# Study Guide: A Nanobody Against a Bacterial Copper Chaperone

The target is a copper chaperone from bacteria, possibly one domain of it.

Target sequence: MTFKPVHINRPFGRWIGLVLAATALASLAAPPAARSGPASGASRQAVVAVNGMSCPFCAYGVKKHLSALPGVKSVQVEMAKGEAIVEFAPETEVTDEQIQRAVRAAGFTPGKIEWK

Starting nanobody, numbered like the target from the first residue shown: QVQLQESGGGTVQPGGSLKLSCSAAPELDLSKYDVGWFRQAPGQEREFVAGILARGGIPYYADSVKGRFTISRDNAMNAVYLQMNSVKAEDTAVYYCAAFEPSTSGGGGGGEDYWGQGTQVTVSS

The predicted pose of the binder on its target:
């Protein structure tokens, strides 16, 4: 069985602002880990590579399985990129393995997981 | 609150025809959604049957139903239909309608999916 929504690659409105924390680096030569400010260790988004999505209706199964993970607020599936974007509630602890199992349970092969 | 409603289920003989309907209240405009039919037989997982995209009205079919089932959309009636022809015993299942917000470039796809309650189709001689 195959699911698919179409791709989405637009981040939520103000989410990009967190990435721009680097603009506050004017005087912080030694700690270029400006991304390591107080919130840098509390990732709220995972971008999950999902291989094998060829039908829009099959990708909706990926969304369903990922949405069942603890603390998930939303899931977008971008079929053109072969990715699922998962938003978690603050302080949610979900492992890469749990995400991978959800993708496999939907019938697809998980790839790289990038935490933002 | 917002629900899809399936209708048209019933008993049909092998080789016969049946037409299922999926409709929604006006606040859920199905013309904006990818709409799919899924089915579940006892003891089995829910499986995809047929779907129709919001954009372009492009239909998709599971291999087991290609050539026998036809999905269509009627935006004026806010409905999606599944015409089941040449039905077989293996088509016996509860049929569910679901509406999915299409993914778009740059996001917005965190919306809730909508499912109906299901309608029973029984193929028996």
């Amino acid at each position: 069985m195959t699911f698919k929504p179409v791709h989405i690659n637009r981040p939520f409105g103000r989410w990009i602002g967190l990435v721009l924390a680097a603009t506050a680096l004017a005087s912080l030569a030694a700690p270029p880990a400006a991304r390591s400010g107080p919130a840098s260790g509390a990732s709220r988004q995972a971008v999950v590579a999902v291989n094998g999505m060829s039908c829009p209706f099959c990708a909706y199964g990926v969304k369903k399985h990922l949405s069942a993970l603890p603390g998930v607020k939303s899931v977008q599936v971008e079929m053109a990129k072969g990715e699922a974007i998962v938003e978690f509630a603050p302080e949610t602890e979900v492992t890469d393995e749990q995400i991978q199992r959800a993708v496999r349970a939907a019938g697809f092969t998980p790839g790289k997981i990038e935490w933002k | 609150q917002v629900q899809l409603q399936e209708s048209g289920g019933g008993t049909v003989q092998p080789g016969g025809s049946l037409k299922l309907s999926c409709s929604a209240a006006p606040e859920l405009d199905l013309s904006k959604y990818d709409v799919g039919w899924f089915r579940q037989a006892p003891g089995q997982e829910r499986e995809f049957v047929a779907g129709i995209l919001a954009r372009g009205g492009i239909p998709y079919y599971a291999d087991s139903v290609k050539g026998r089932f036809t999905i269509s959309r009627d935006n004026a009636m806010n409905a999606v239909y599944l015409q089941m022809n040449s039905v077989k015993a293996e088509d016996t299942a509860v049929y569910y309608c679901a509406a999915f917000e299409p993914s778009t470039s740059g996001g917005g796809g965190g919306g809730e999916d909508y499912w109906g309650q299901g309608t029973q189709v029984t193929v028996s001689s």

Every structure and every effect on binding described here is computed, not measured in a laboratory.

1. In round 1, the starting design takes G107H + G108V, two neighbouring mutations in CDR3. What happens to binding?

Prediction: The pair is strongly beneficial, and both mutations are carried forward. Gly107 has no steady contact with the target, and Gly108 only brushes target Gln76. In the new model, His107 packs against target Gln76 and Glu78 and hydrogen-bonds to Glu78, while Val108 packs on target Tyr60 and Val77 and pairs backbone to backbone with Val77. A likely reason is that glycine has no side chain to offer this surface. The pose also shifts, so the gain may not come from the new side chains alone.

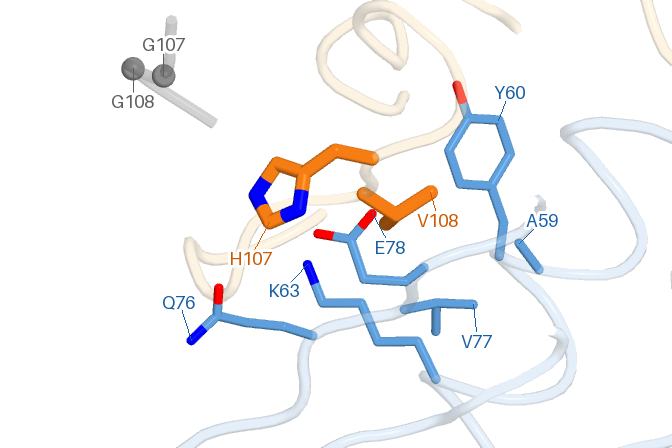
G107H + G108V, with the old side chains gray, the new ones orange and target residues blue, including Tyr60, Gln76, Val77 and Glu78; the old binder is laid onto the new pose. In every panel, a dashed line is a polar contact in that particular model; the discussion ignores those that don't recur across predictions.

2. Round 2 tests E101Y + D113F in CDR3 of the best design so far. Does binding improve?

Prediction: No, predicted affinity falls sharply, and neither mutation is kept. Before the change, the backbone of Glu101 hydrogen-bonds to target Tyr60, and Asp113 packs on target Lys63 and forms a salt bridge with it. The variant has no reliably modelled pose, so its new contacts cannot be read. Phenylalanine carries no charge to answer Lys63, which may contribute, but the two mutations are not separated.

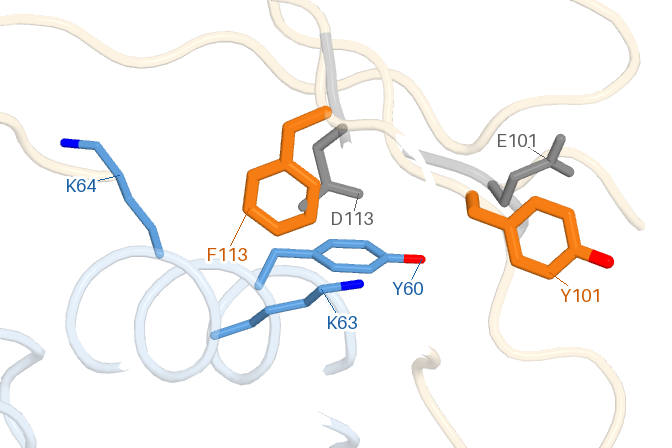
E101Y + D113F, with target Tyr60, Lys63 and Lys64.

3. In round 3, the mutations are S103E + V108L, again in CDR3. Is the longer side chain at each position an advantage?

Prediction: Binding is predicted to be much weaker, so the best design so far stands. Leu108 still packs on target Tyr60 and Val77 and adds Ala59, but the backbone pairing with Val77 is gone. Glu103 only grazes target Tyr60, where the backbone of Ser103 made a hydrogen bond, and His107 loses its hydrogen bond to Glu78. The lost hydrogen bonds plausibly outweigh the extra leucine contact.

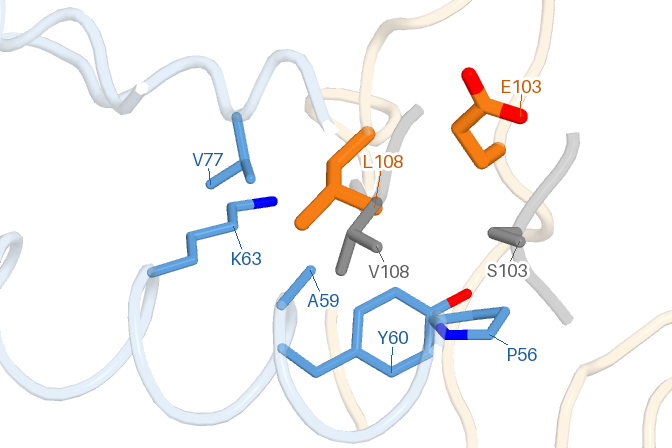
S103E + V108L, with target Pro56, Ala59, Tyr60, Lys63 and Val77.

4. Round 4 combines Y60S in CDR2 with V108Y in CDR3. How does the exchange turn out?

Prediction: This pair is deleterious, and the design is left unchanged. The binder's Tyr60 packs on target Cys55, Pro56 and Phe57; Ser60 hardly reaches Phe57. Tyr108 keeps the backbone pairing with Val77 and spreads over target Pro56, Ala59, Tyr60 and Met79, yet hydrogen bonds from Ser103 and His107 disappear. Small, polar serine probably cannot replace the aromatic surface of tyrosine, though the share of each mutation is unknown.

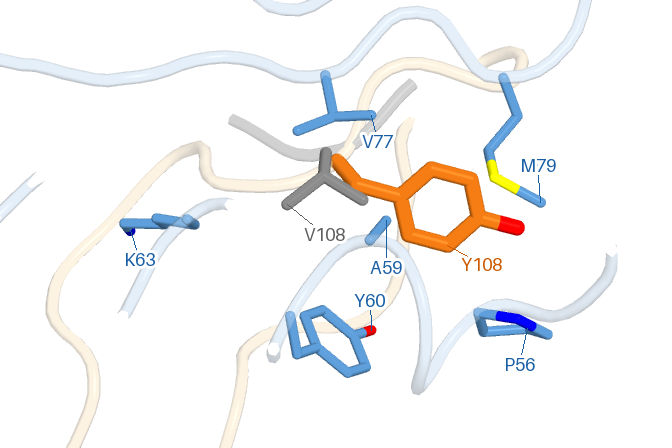
V108Y, with target Pro56, Ala59, Tyr60, Lys63, Val77 and Met79.

5. Round 5 introduces two charges: I52E in CDR2 and G111R in CDR3. Does the target welcome them?

Prediction: Predicted affinity falls, and both mutations are dropped. Position 52 makes only slight contact with target Phe57 before and after. At position 111, the glycine's backbone hydrogen bond to target Lys63 is lost, and Arg111 makes little contact with that residue. Placing a positive arginine near a positive lysine is a plausible part of the problem.

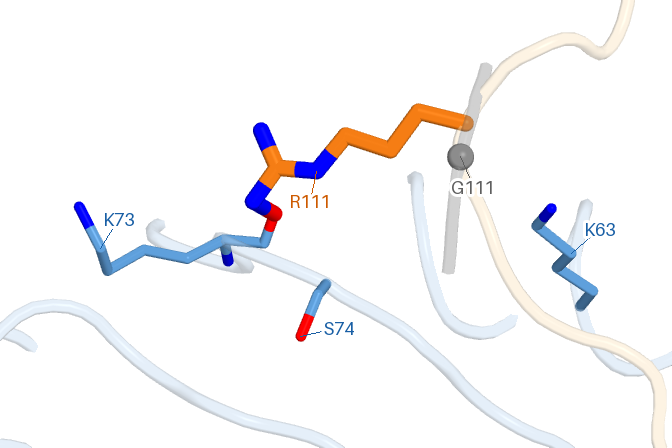
G111R, with target Lys63, Lys73 and Ser74.

6. In round 6, glutamine enters twice: I52Q in CDR2 and P102Q in CDR3. What is the effect?

Prediction: The pair is neutral, and the best design so far is retained. Residue 52 lightly touches target Phe57 and residue 102 lightly touches target Tyr60, in both the old and new models. With so little contact at either position, a small effect is unsurprising.

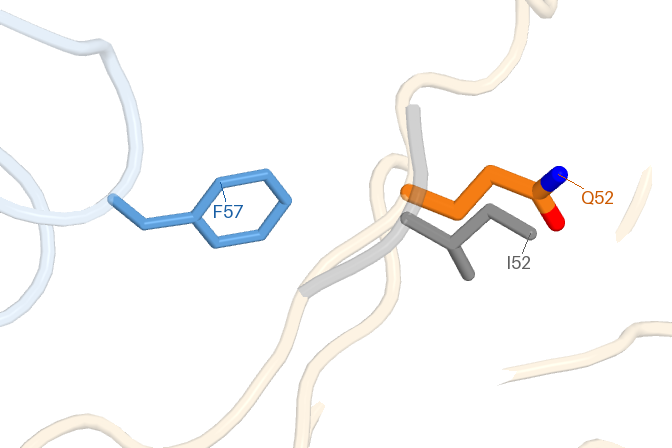
I52Q, with target Phe57.

7. Round 7 pairs F100I with D113W, both in CDR3. Can other hydrophobic side chains take over here?

Prediction: Binding is predicted to be far weaker, and the mutations are not adopted. Phe100 packs on target Phe57 and Tyr60, while Asp113 packs on and forms a salt bridge with target Lys63. No dependable pose emerges for the variant, so the replacement contacts are unknown. Isoleucine lacks an aromatic ring and tryptophan lacks a negative charge; either loss could matter.

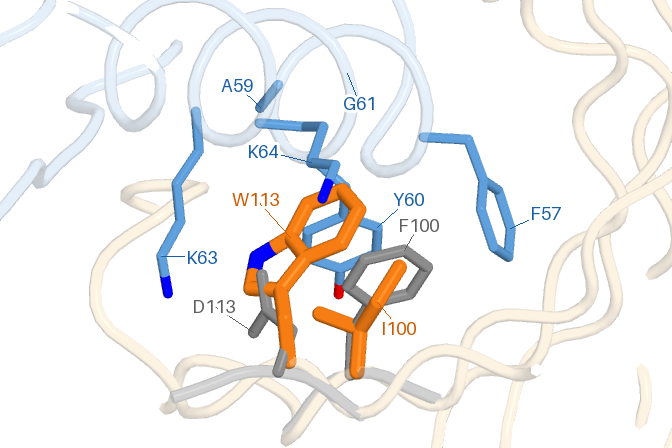
F100I + D113W, laid onto the earlier design's pose, with target Phe57, Ala59, Tyr60, Gly61, Lys63 and Lys64.

8. Round 8 makes G111I + D113F, two CDR3 mutations facing target Lys63. Does a greasier patch suit this lysine?

Prediction: The change is strongly deleterious, leaving the best design so far in place. In that design, the backbone of Gly111 hydrogen-bonds to Lys63 and Asp113 supplies a salt bridge. The variant's pose is again too uncertain to interpret. Removing the negative charge beside a lysine is a reasonable suspect, but G111I may be at fault as well.

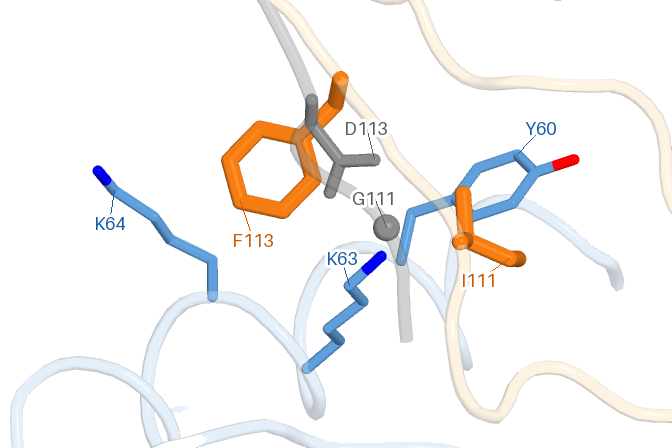
G111I + D113F, laid onto the earlier design's pose, with target Tyr60, Lys63 and Lys64.

9. For round 9, the CDR3 mutations are H107S + G110Q. Is a smaller polar residue enough at position 107?

Prediction: Predicted affinity drops by a large margin, so neither mutation survives. Ser107 hydrogen-bonds to target Gln76 and Glu78, but the packing His107 had on both is lost. Gln110 adds only faint contact with target Lys63 and Ser74, and the backbone of Ser103 no longer hydrogen-bonds to target Tyr60. Serine's small size may explain the lost packing, which its hydrogen bonds do not seem to offset.

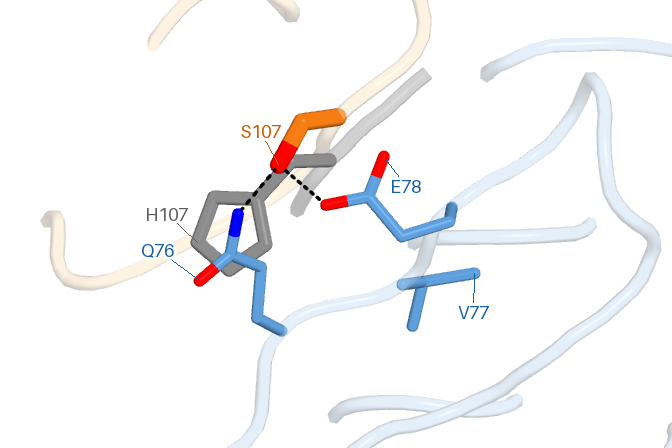
H107S, with the old binder laid onto the new pose and target Gln76, Val77 and Glu78 shown.

10. Round 10 tries I52L in CDR2 with V108A in CDR3. What does trimming position 108 do?

Prediction: Much weaker binding is predicted, and the design stays as it was. Leu52 touches target Phe57 as lightly as Ile52 did. Ala108 keeps the backbone pairing with target Val77 and packs on Ala59 and Tyr60, but no longer packs on Val77; His107 also loses its hydrogen bond to Glu78. Alanine's smaller hydrophobic surface is a likely contributor.

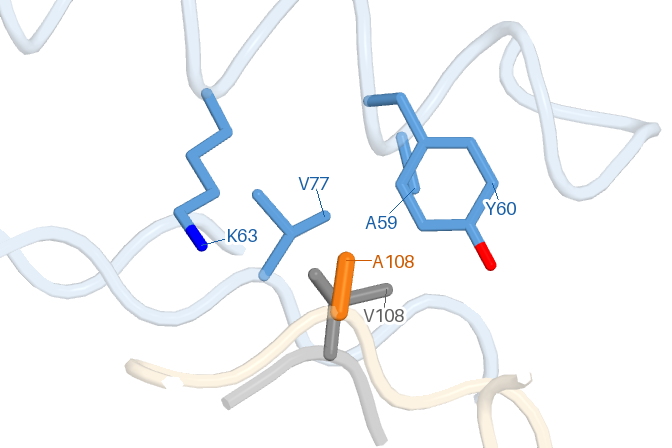
V108A, with target Ala59, Tyr60, Lys63 and Val77.

11. In round 11, V35P in CDR1 joins G106V in CDR3. How does the interface respond?

Prediction: The combination is strongly deleterious and is set aside. Residue 35 barely meets target Phe57 in either model. Gly106 pairs backbone to backbone with target Met79, whereas Val106 makes only glancing contacts there. The pose shifts, and hydrogen bonds from His107 to Glu78 and from Gly109 to Lys63 vanish. This broad loss of hydrogen bonds fits the result, but does not show which mutation causes it.

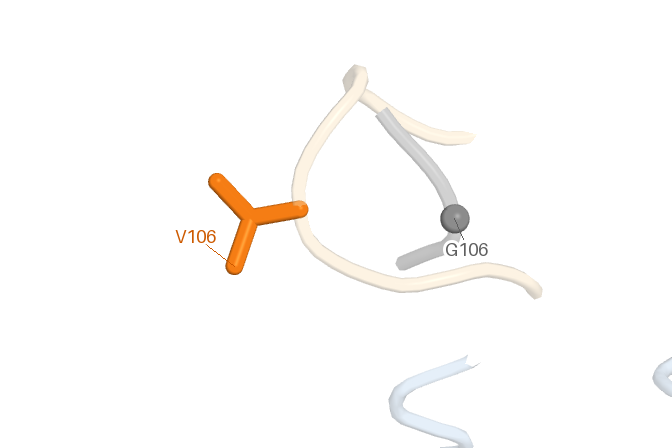
G106V, with the old binder laid onto the new pose and no target residue close enough to be drawn.

12. Round 12 places P102S + G106N in CDR3. Does a polar side chain work at position 106?

Prediction: Predicted binding is again far weaker, and the best design so far is unchanged. Ser102 touches target Tyr60 as slightly as Pro102 did. Asn106 preserves the backbone pairing with target Met79 and even packs on Ala80. The contacts therefore do not explain the loss.

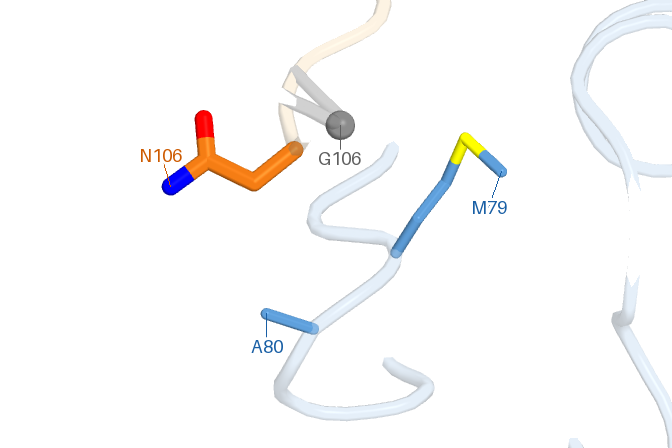
G106N, with target Met79 and Ala80.

13. Round 13 tests H107Y + G111V in CDR3. Can a larger aromatic ring replace the histidine?

Prediction: A large fall in affinity is predicted, and both mutations are discarded. Tyr107 still packs on target Glu78 but loses the hydrogen bond to it and the packing on Gln76. Val111 keeps its backbone hydrogen bond to target Lys63, while that of Gly109 is lost. The poorer contacts at position 107 may be part of the reason, though G111V is not tested separately.

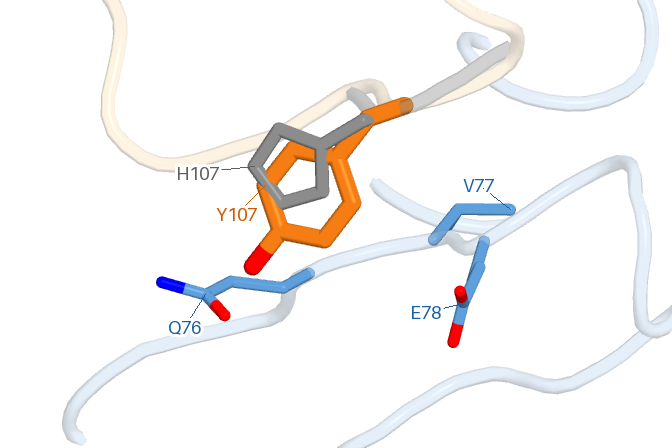
H107Y, with target Gln76, Val77 and Glu78.

14. In round 14, S103V + G109S change two more CDR3 positions. What is the result?

Prediction: The pair is beneficial, giving a clear gain, and both mutations are carried forward. Val103 packs on target Pro56, Tyr60 and Met79 while keeping the backbone hydrogen bond to Tyr60 that Ser103 made. Ser109 likewise keeps the backbone hydrogen bond to target Lys63. The added hydrophobic contact of valine is the most visible change, but the pair is never split, so serine may also contribute.

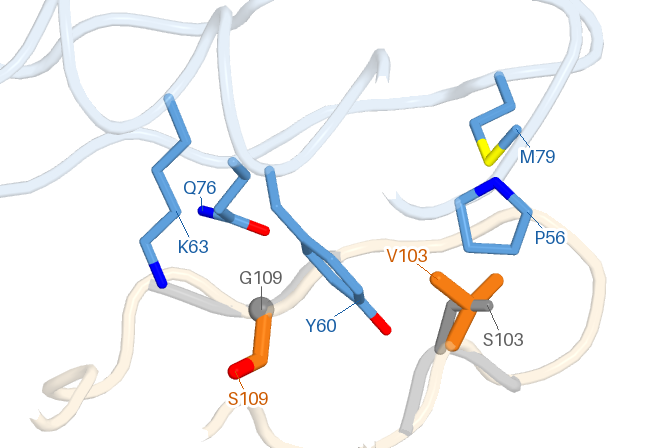
S103V + G109S, with target Pro56, Tyr60, Lys63, Gln76 and Met79.

15. Round 15 adds G51A in CDR2 and G111V in CDR3 to this updated design. Are two small hydrophobic additions tolerated?

Prediction: They are not: predicted binding is much weaker, and the updated design is kept. Gly51 only brushes target Phe57, and the backbone of Gly111 hydrogen-bonds to target Lys63. The variant yields no trustworthy pose, so the contacts cannot say why it fares badly or which mutation is responsible.

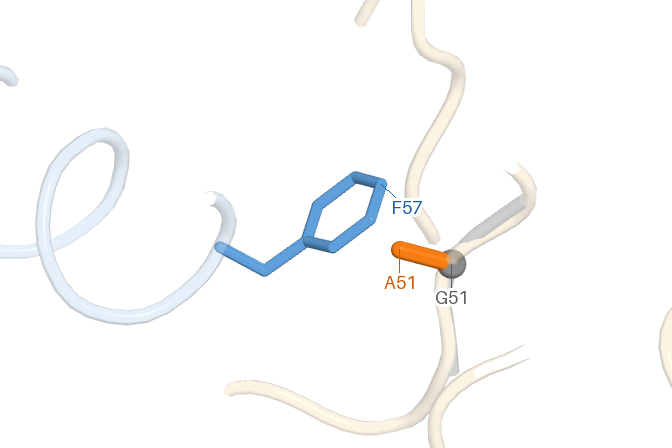
G51A, laid onto the earlier design's pose, with target Phe57.

16. Round 16 puts glutamine at two CDR3 positions, H107Q + G110Q. Does it preserve the polar contacts?

Prediction: The mutations are strongly deleterious, and neither is accepted. Gln107 merely skims target Val77 and Glu78, losing histidine's packing and its hydrogen bond to Glu78. Gln110 has only slight contacts, as Gly110 did, and Asp113 no longer packs on target Lys63. Polarity alone does not appear to replace what histidine provides.

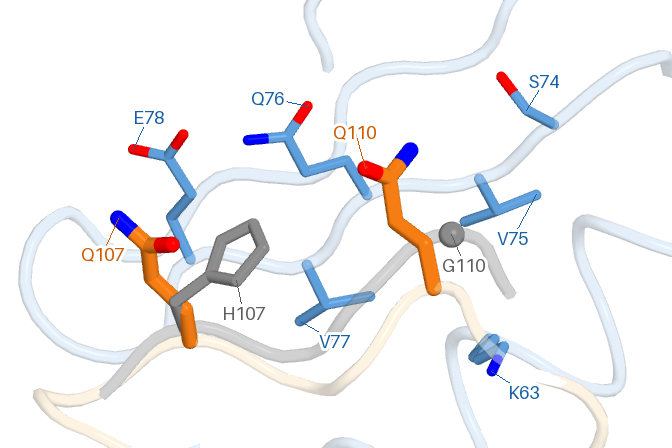
H107Q + G110Q, with target Lys63, Ser74, Val75, Gln76, Val77 and Glu78.

The best design overall is the one from round 14, carrying G107H + G108V + S103V + G109S. Its predicted binding is far stronger than that of the starting nanobody.

Final sequence: QVQLQESGGGTVQPGGSLKLSCSAAPELDLSKYDVGWFRQAPGQEREFVAGILARGGIPYYADSVKGRFTISRDNAMNAVYLQMNSVKAEDTAVYYCAAFEPVTSGHVSGGEDYWGQGTQVTVSS

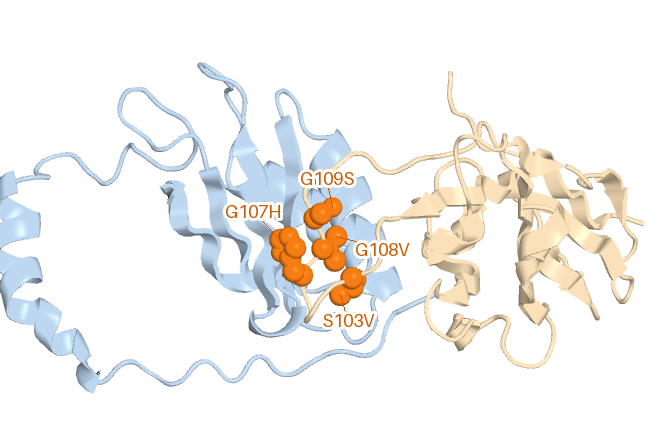
The whole final complex, with the target pale blue, the binder pale orange and the side chains that differ from the start as orange spheres.

**What this target wants from a binder**

The predictions favor a binder whose CDR3 lies along the target's strand residues 76 to 79 while aromatic side chains cover Pro56, Phe57 and Tyr60. Binder Phe100 and Tyr60 supply aromatic surface there, and the variants that replace them fare worse, always alongside a second mutation.

At position 107, histidine is favored: it combines packing on Gln76 and Glu78 with a hydrogen bond to Glu78. Serine, glutamine and tyrosine all do worse, each with a partner mutation. At 108, valine is the best residue tried; alanine, leucine and tyrosine appear only in weaker pairs. At 103, a hydrophobic valine looks promising beside Pro56, Tyr60 and Met79, whereas glutamate appears in a much weaker pair.

Near target Lys63, the predictions favor keeping Asp113 for its negative charge and Gly111 for its backbone hydrogen bond. Uncharged aromatics at 113 and every replacement at 111 accompany weaker binding, though never in isolation. Gly106 also seems best left alone, even though the contacts do not fully explain why.

Positions 52 and 102 look more forgiving, since glutamine at both is neutral. What to avoid, then, is trading away aromatic surface near Phe57, negative charge near Lys63, or the CDR3 backbone hydrogen bonds for a side chain that merely adds contact.